# Mutating a minibinder against a cupin domain

The target is a cupin type-2 domain-containing protein from Pseudomonadota.

Target sequence: MENQHTKFCLSCSRDAEFKPDQGKRAWLTVRDLGLNKATNGRYEAWISRANAIGGGTGRHYHNYDFQIMYVIKGWLKIYHDGKGEVIMEAGDFAYHPKGHIHEIIEYSEDIELFEACSPAGRHAIDV

Starting binder: LKELREKLEKEHKAWVTRMRKEFRKLRKKNGHKETEEVEKKEEIVAKQYQKFKAAFAEIEALEQ

Predicted complex (target, then binder):
């Protein structure tokens, strides 16, 4: 695969568009931050807001090399395999290693969640 | 108009509380898997939620 230089990208909140998440997550809207395109699939980052309550994910993991989460606003209740249910509040950070089983269970209506992963793709593997 | 907003807020809060309880039960029943049954519930609830958002937006517009 040819090495390509990554490009500068800027996503201003004043111009942000939140769109329904493609596929199965009707409860979530997503603001793409442009990182996937700027890095030709090396990295991806996005901000999530609730589009409904009662959503969530089943228990799953990812084959990412790297995944991080940071709560901008509100709260998020998440199950972590081996640790149980925890609540992340605004300002809280989590790193998920490859294969880490987790589940988003509940969230506040005003949730804003920043996430990034490598490589891009946002694939989940249900367990 | 103030009274109408307060009534809607109370109804919304009660509905949210009830739906969260229903989802916790449903997910446990489904072994914490994203089954068709769970997905169908998510769609129904999403539509109900949008109706609340529309009602709040209508009141907000009238308050301006």
């Amino acid at each position: 695969m040819e090495n390509q230089h990554t490009k500068f990208c800027l996503s201003c909140s004043r111009d942000a568009e939140f769109k329904p998440d493609q596929g199965k997550r009707a409860w979530l809207t997503v603001r793409d931050l442009g990182l996937n395109k700027a890095t030709n699939g090396r990295y991806e980052a996005w901000i999530s807001r609730a589009n409904a309550i009662g959503g969530g994910t089943g228990r799953h993991y990812h084959n990412y090399d790297f995944q991080i989460m940071y709560v901008i606003k509100g709260w998020l209740k998440i199950y972590h395999d081996g640790k149980g249910e925890v609540i992340m509040e605004a300002g809280d950070f989590a790193y998920h290693p490859k294969g880490h089983i987790h589940e988003i269970i509940e969230y506040s209506e005003d949730i804003e969640l920043f996430e990034a992963c490598s490589p891009a793709g946002r694939h989940a593997i249900d367990v | 108009l103030k009274e109408l907003r307060e009534k809607l807020e109370k109804e919304h809060k009660a509905w949210v509380t009830r739906m969260r309880k229903e989802f916790r039960k449903l997910r446990k029943k489904n072994g914490h898997k994203e089954t068709e049954e769970v997905e169908k519930k998510e769609e129904i609830v999403a539509k109900q939620y949008q109706k609340f958002k529309a009602a709040f937006a209508e009141i907000e517009a009238l308050e301006q």

All structures and changes in binding described here are computed predictions, with none measured.

## V45I

V45, in the binder's second helix, rests against target I53. The calculation strongly disfavors the mutant relative to the starting design, our initial incumbent. No reliable binding pose emerges. Isoleucine adds just a methylene group, so space here may be tight.

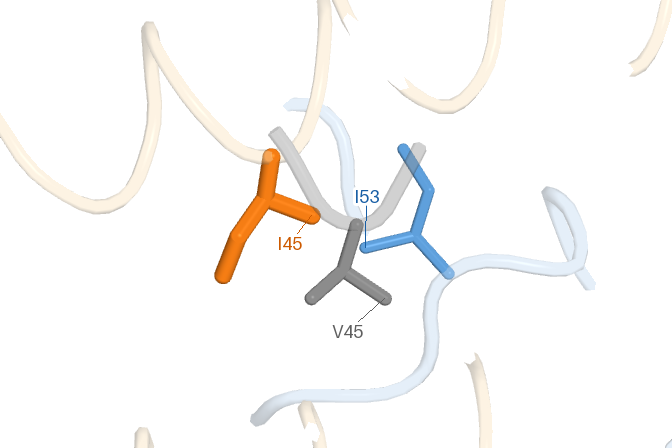
V45I beside target I53, with the old side chain in gray, the new one in orange and target residues in blue. Dashes in these pictures mark polar contacts in a single prediction; a bond that most other predictions lack is treated as absent in the text.

## R24M/A46V

Binder R24, in the first helix, forms salt bridges with target E85 and E106, packs against I105 and E106, and sits near the like-charged K77. Binder A46, in the second helix, grazes target A52.

This pair is heavily disfavored, and its placement is uncertain. Methionine cannot form salt bridges and valine adds bulk, so either could be responsible.

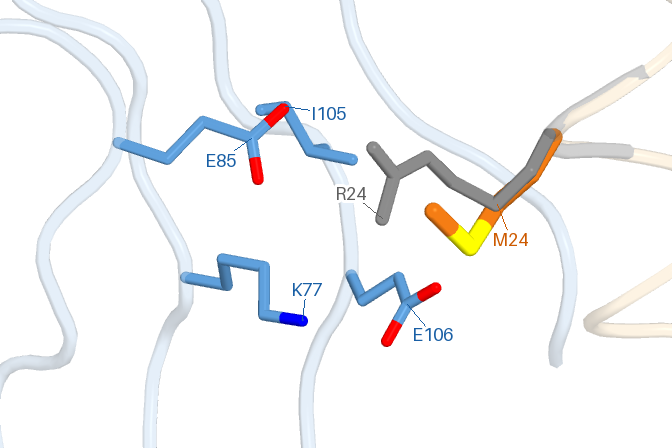
R24M overlaid on the incumbent's pose, with target K77, E85, I105 and E106.

## R20Q/K33Q

In the first helix, binder R20 lies against target W75 and hydrogen-bonds to the Y107 backbone. K33, in the binder's loop, only brushes target V127.

The calculation comes down hard against the mutant and finds no convincing pose. Shorter, neutral glutamine may fail to replace R20's contacts, though the two mutations cannot be separated.

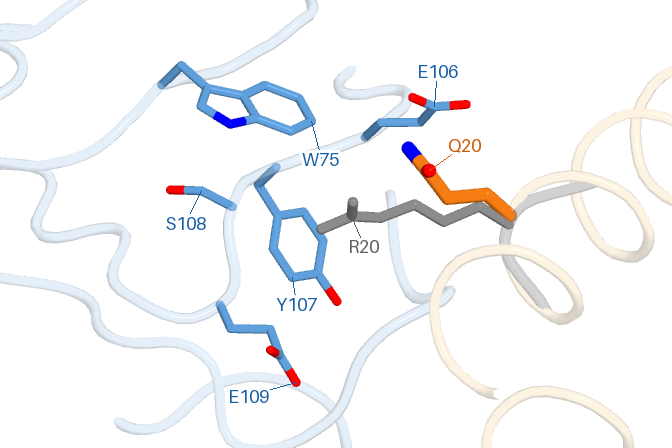
R20Q overlaid on the incumbent's pose, with target W75 and E106 through E109.

## F23K/E34S

Binder F23, in the first helix, covers target G54, while the binder's loop residue E34 hydrogen-bonds to the target's G58 backbone. Together the mutations are strongly disfavored, leaving no dependable model of the complex. A charge in place of a greasy ring could be costly, but serine may contribute too.

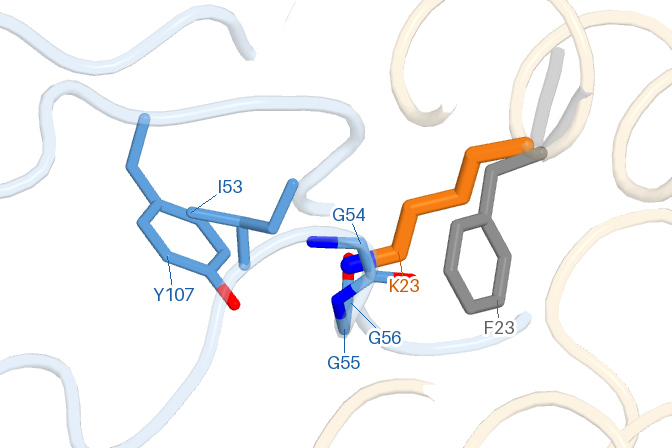
F23K overlaid on the incumbent's pose, with target I53 through G56 and Y107.

## R27S

From the first helix, binder R27 donates hydrogen bonds to the backbone of target G54 and G55. Serine is disfavored by a wide margin, and the binder cannot be placed with confidence. Such a short side chain probably cannot reach the carbonyls that arginine holds.

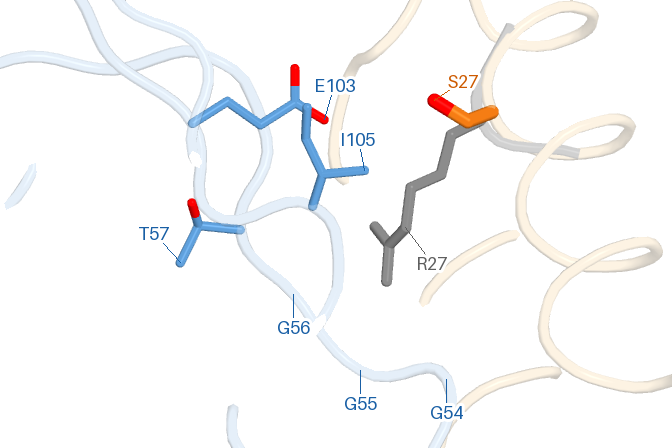
R27S overlaid on the incumbent's pose, with target G54 through T57, E103 and I105.

## H32Y

H32, in the binder's loop, pairs backbone to backbone with target R59, packs against R59 and E103, and hydrogen-bonds to E103. The calculation sharply disfavors tyrosine, with no trustworthy pose to inspect. The longer side chain may be unable to reproduce histidine's bond to E103.

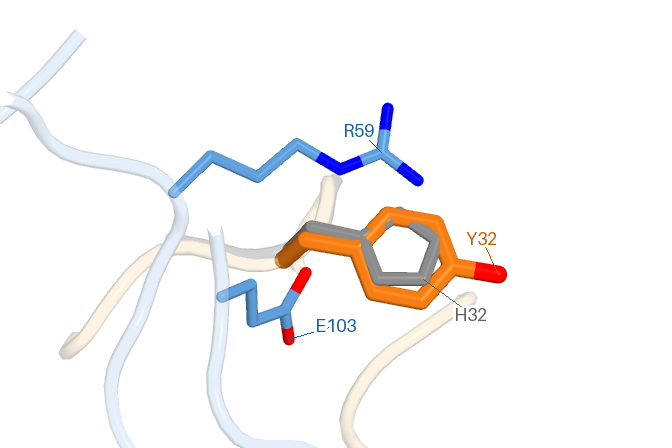
H32Y overlaid on the incumbent's pose, with target R59 and E103.

## F23N

This mutant changes only binder F23, the ring lying on target G54. It is strongly disfavored, and its docking is unresolved. Glycine leaves the target's backbone exposed, and small, polar asparagine probably covers that surface poorly.

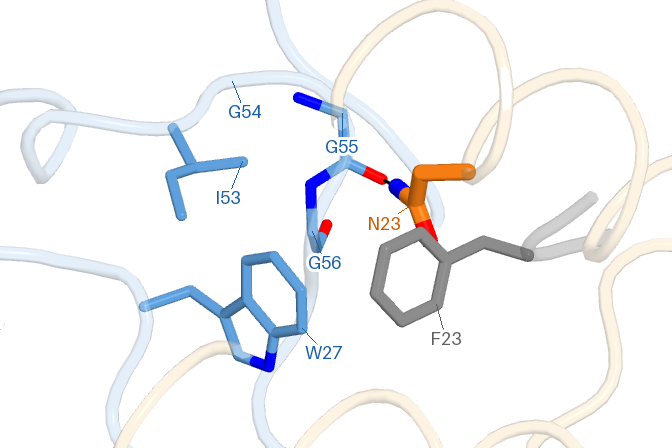
F23N with target W27 and I53 through G56.

## M19L

M19, in the binder's first helix, leans on target I53. Leucine proves heavily disfavored and yields no credible pose. Both residues are hydrophobic, so shape may matter: branched leucine has less freedom to adjust than methionine.

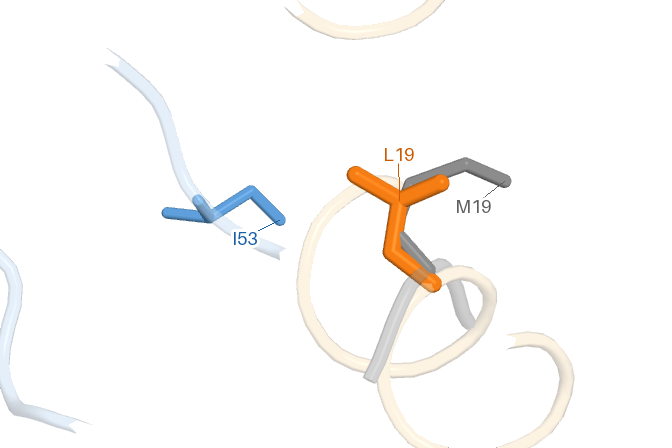
M19L overlaid on the incumbent's pose, with target I53.

## F23H

Here histidine replaces the binder's phenyl ring over target G54. The calculation strongly disfavors it and settles on no firm arrangement. A ring alone seems insufficient, perhaps because this one is polar, like the earlier replacements.

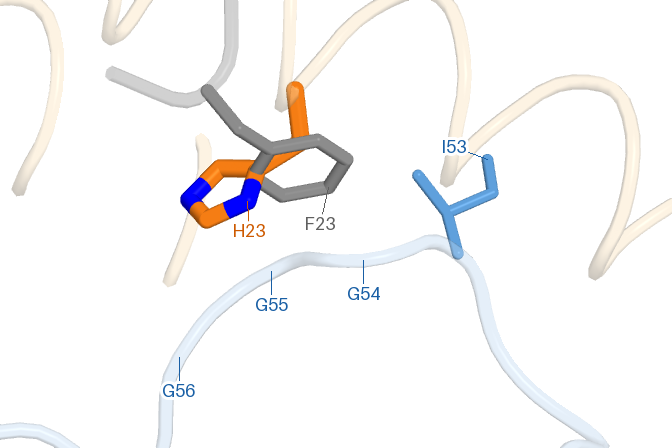
F23H with target I53 through G56.

## M19R

Binder M19, the neighbor of target I53, now becomes arginine. This mutant is disfavored by a large margin, again without a reliable pose. Arginine brings a bulky charged tip to a hydrophobic contact. Together with leucine's result, that suggests a need for both low polarity and a slim shape.

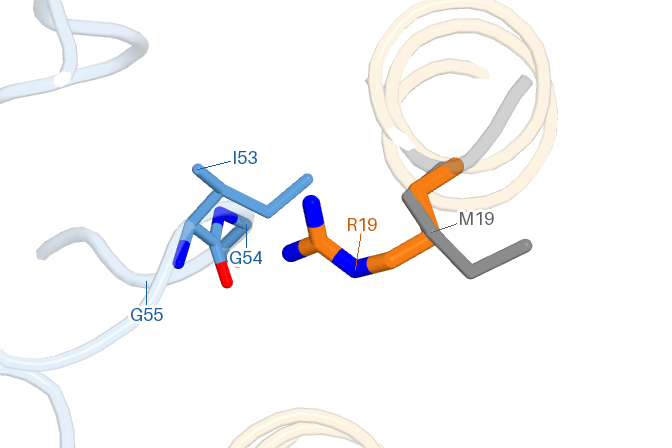
M19R overlaid on the incumbent's pose, with target I53, G54 and G55.

## E42K

E42, in the binder's second helix, packs against target G55. Reversing its charge is strongly disfavored, and the binding geometry is left in doubt. Lysine might be repelled by positive charges nearby, but the known contact does not explain the result.

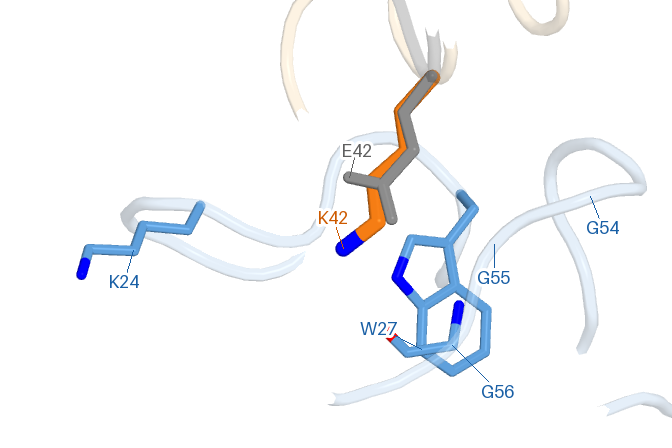
E42K overlaid on the incumbent's pose, with target K24, W27 and G54 through G56.

## E34K

This mutation reverses the charge of binder E34, which hydrogen-bonds to the target's G58 backbone. The calculation favors the mutant, and it becomes the incumbent.

K34 bonds to the backbone of target G56 instead, while binder R24 loses its salt bridge with target E85. Lysine can donate a hydrogen bond to a carbonyl, which glutamate normally cannot, and that may suit this glycine-rich loop.

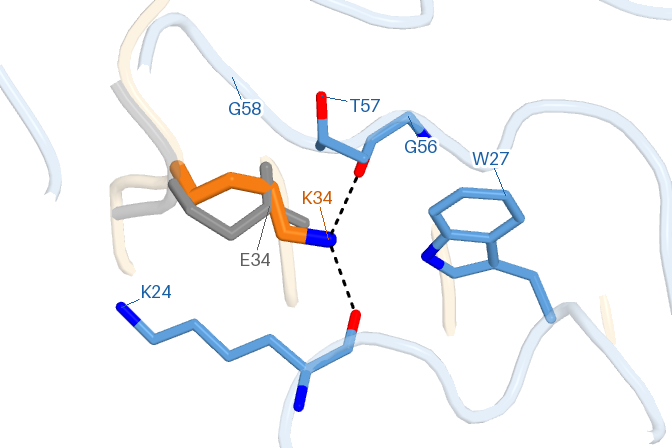
E34K with target K24, W27, G56, T57 and G58.

## H12K

With K34 in place, the next mutation is at binder H12, in the first helix, which touches and hydrogen-bonds to target E109. Lysine is favored, giving a new incumbent that carries E34K/H12K.

K12 keeps the packing and forms a salt bridge with E109, so a full positive charge is the likely benefit. Other contacts shift too. Binder F23 gains target I53 and G55, and binder R27 trades its G54 bond for a salt bridge with target E106. Binder W15 and M19 lose their packing on I53.

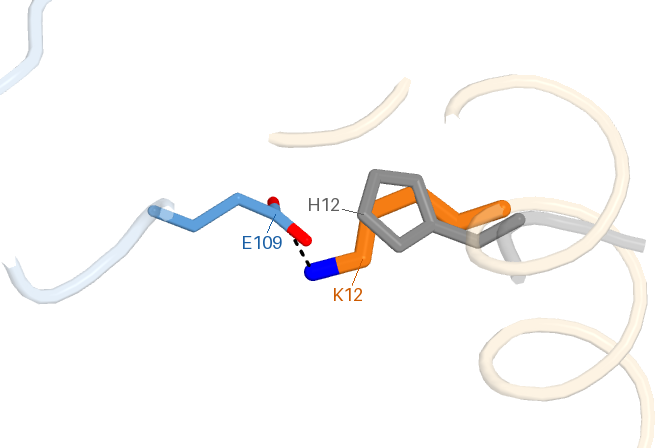
H12K with target E109.

## F23M/E42Q

In the incumbent, binder F23 spans target I53, G54 and G55. Binder E42 packs against target W27 and G55, hydrogen-bonding to W27 and the G55 backbone. The calculation favors the double mutant, and both mutations are carried forward.

M23 only skims G54, while Q42 stays on G55 and bonds to the G56 backbone, which binder K34 releases. Binder W15 returns to target I53, binder R24 packs on target E106, and binder R27 swaps its E106 salt bridge back for the G54 bond. Methionine keeps position 23 nonpolar, and glutamine's amide may suit the exposed backbone, but neither can be credited alone.

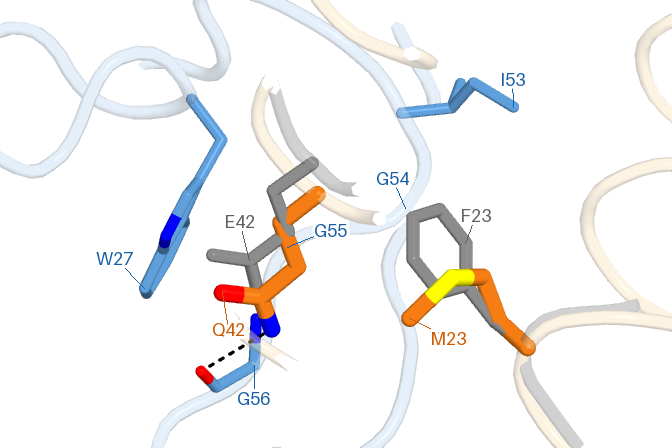
F23M/E42Q with target W27 and I53 through G56.

## H32W

Binder H32 still holds target R59 and E103 when tryptophan takes its place. The mutant is disfavored by the calculation, so histidine stays.

W32 preserves the backbone pairing and packing but loses the hydrogen bond to E103. Binder R24 shifts from target E106 to E85, and binder R27 lets go of the target's I105 backbone. Binder R20 gains a salt bridge with E106, and M23 settles onto target G54. As with tyrosine, a larger ring seems a poor substitute for histidine's fit to E103.

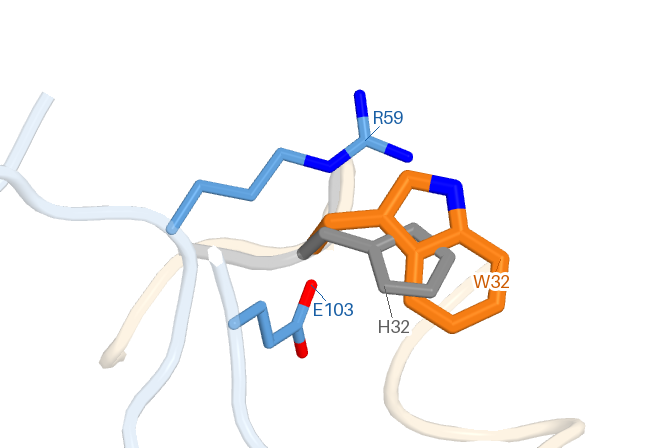
H32W with target R59 and E103.

## Q50T

Q50, in the binder's second helix, hydrogen-bonds to the backbone of target N51. The calculation is essentially indifferent to threonine, and the incumbent stands. T50 makes no lasting contact, but binder K53 picks up bonds to N51's backbone and side chain, which may compensate.

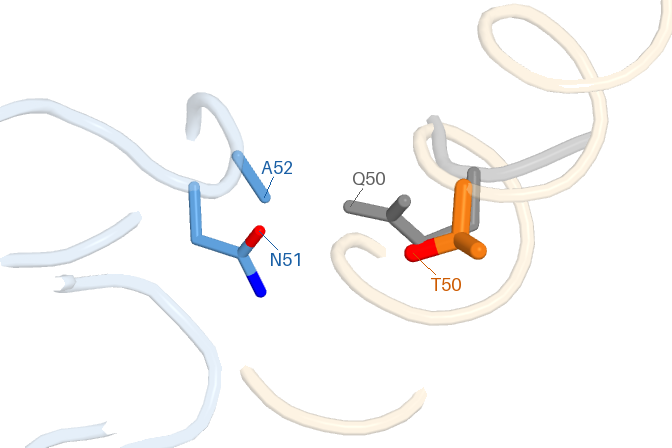
Q50T with target N51 and A52.

## R27G

Binder R27 now bonds to the backbone of target G54, G55 and I105. Glycine is strongly disfavored and is not kept.

G27 has no steady hold on the target. Binder R20 and R24 also lose contacts with target E106, R24 turns to E85, and binder H32 loses its bond to target E103. Arginine's reach probably steadies the surrounding interface, consistent with the serine result. Glycine may also loosen the helix.

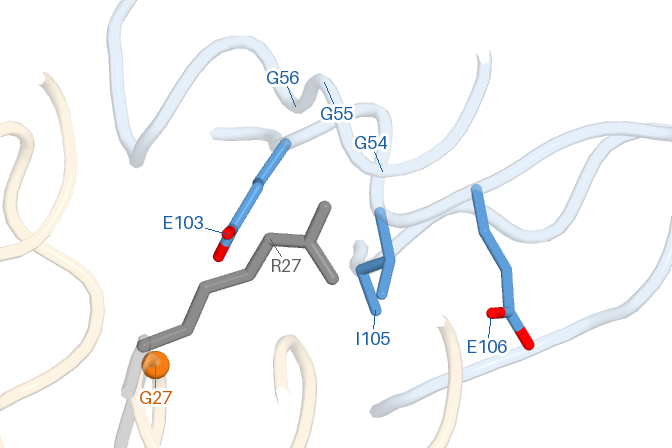
R27G with target G54 through G56, E103, I105 and E106.

## Q50N

Asparagine shortens binder Q50, the residue bonded to the target's N51 backbone. It is neither clearly favored nor disfavored, so glutamine remains. N50 just brushes target N51 and A52, and binder R24 stops packing on target E106. Binder K53 again bonds to N51, suggesting that Q50's role is replaceable.

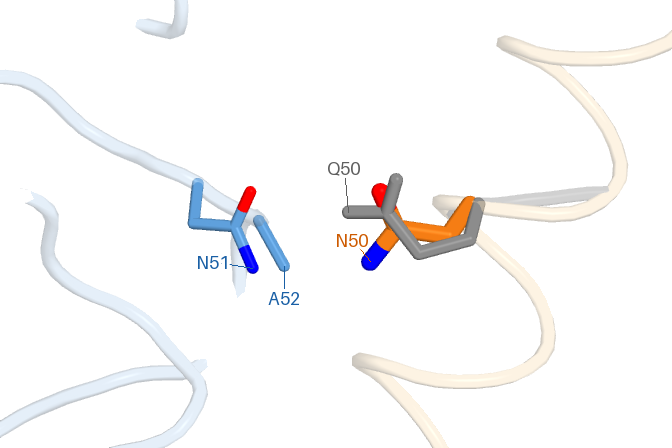
Q50N with target N51 and A52.

## The resulting design

The best design carries H12K/F23M/E34K/E42Q. The calculation favors it strongly over the start and models its interface with confidence.

Final binder: LKELREKLEKEKKAWVTRMRKEMRKLRKKNGHKKTEEVEKKQEIVAKQYQKFKAAFAEIEALEQ

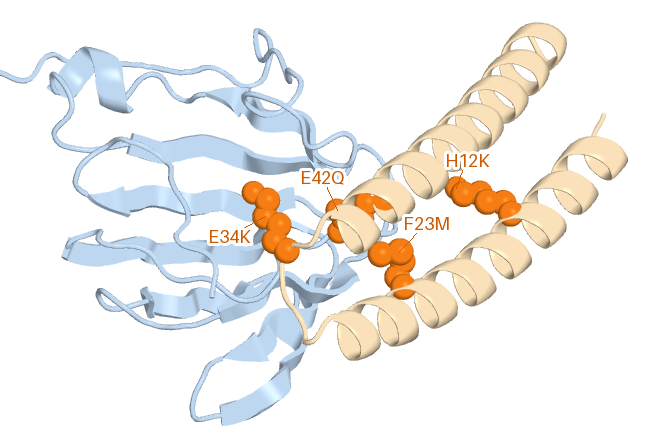
The final complex, with the target pale blue, the binder pale orange and the mutated side chains as orange spheres.

## What this target wants

The predictions favor positive side chains facing the target's acidic residues. In the final model, binder K12 pairs with E109, R24 with E106, and K34, in a contact it did not initially make, with D126. Binder R20 lies on target W75 and E106 and bonds to the Y107 backbone. Positive charge is not welcome everywhere: lysine at binder position 42 and arginine at 19 are strongly disfavored.

The target's exposed backbone appears to want hydrogen-bond donors with enough reach. Binder R27 holds G54, G55 and I105, and Q42 holds G56. The predictions argue against shortening R27, or enlarging binder H32 where it meets target R59 and E103.

Around target I53, the models favor closely fitted nonpolar surfaces, supplied by binder W15, V16, V45 and Y49, the last also bonding to target E109. Even the conservative V45I and M19L are disfavored in the starting design, although M19 later loses its contact. Binder position 23 fares best when nonpolar, as phenylalanine or as methionine alongside Q42. Position 50 is more forgiving, accepting threonine or asparagine with little predicted change.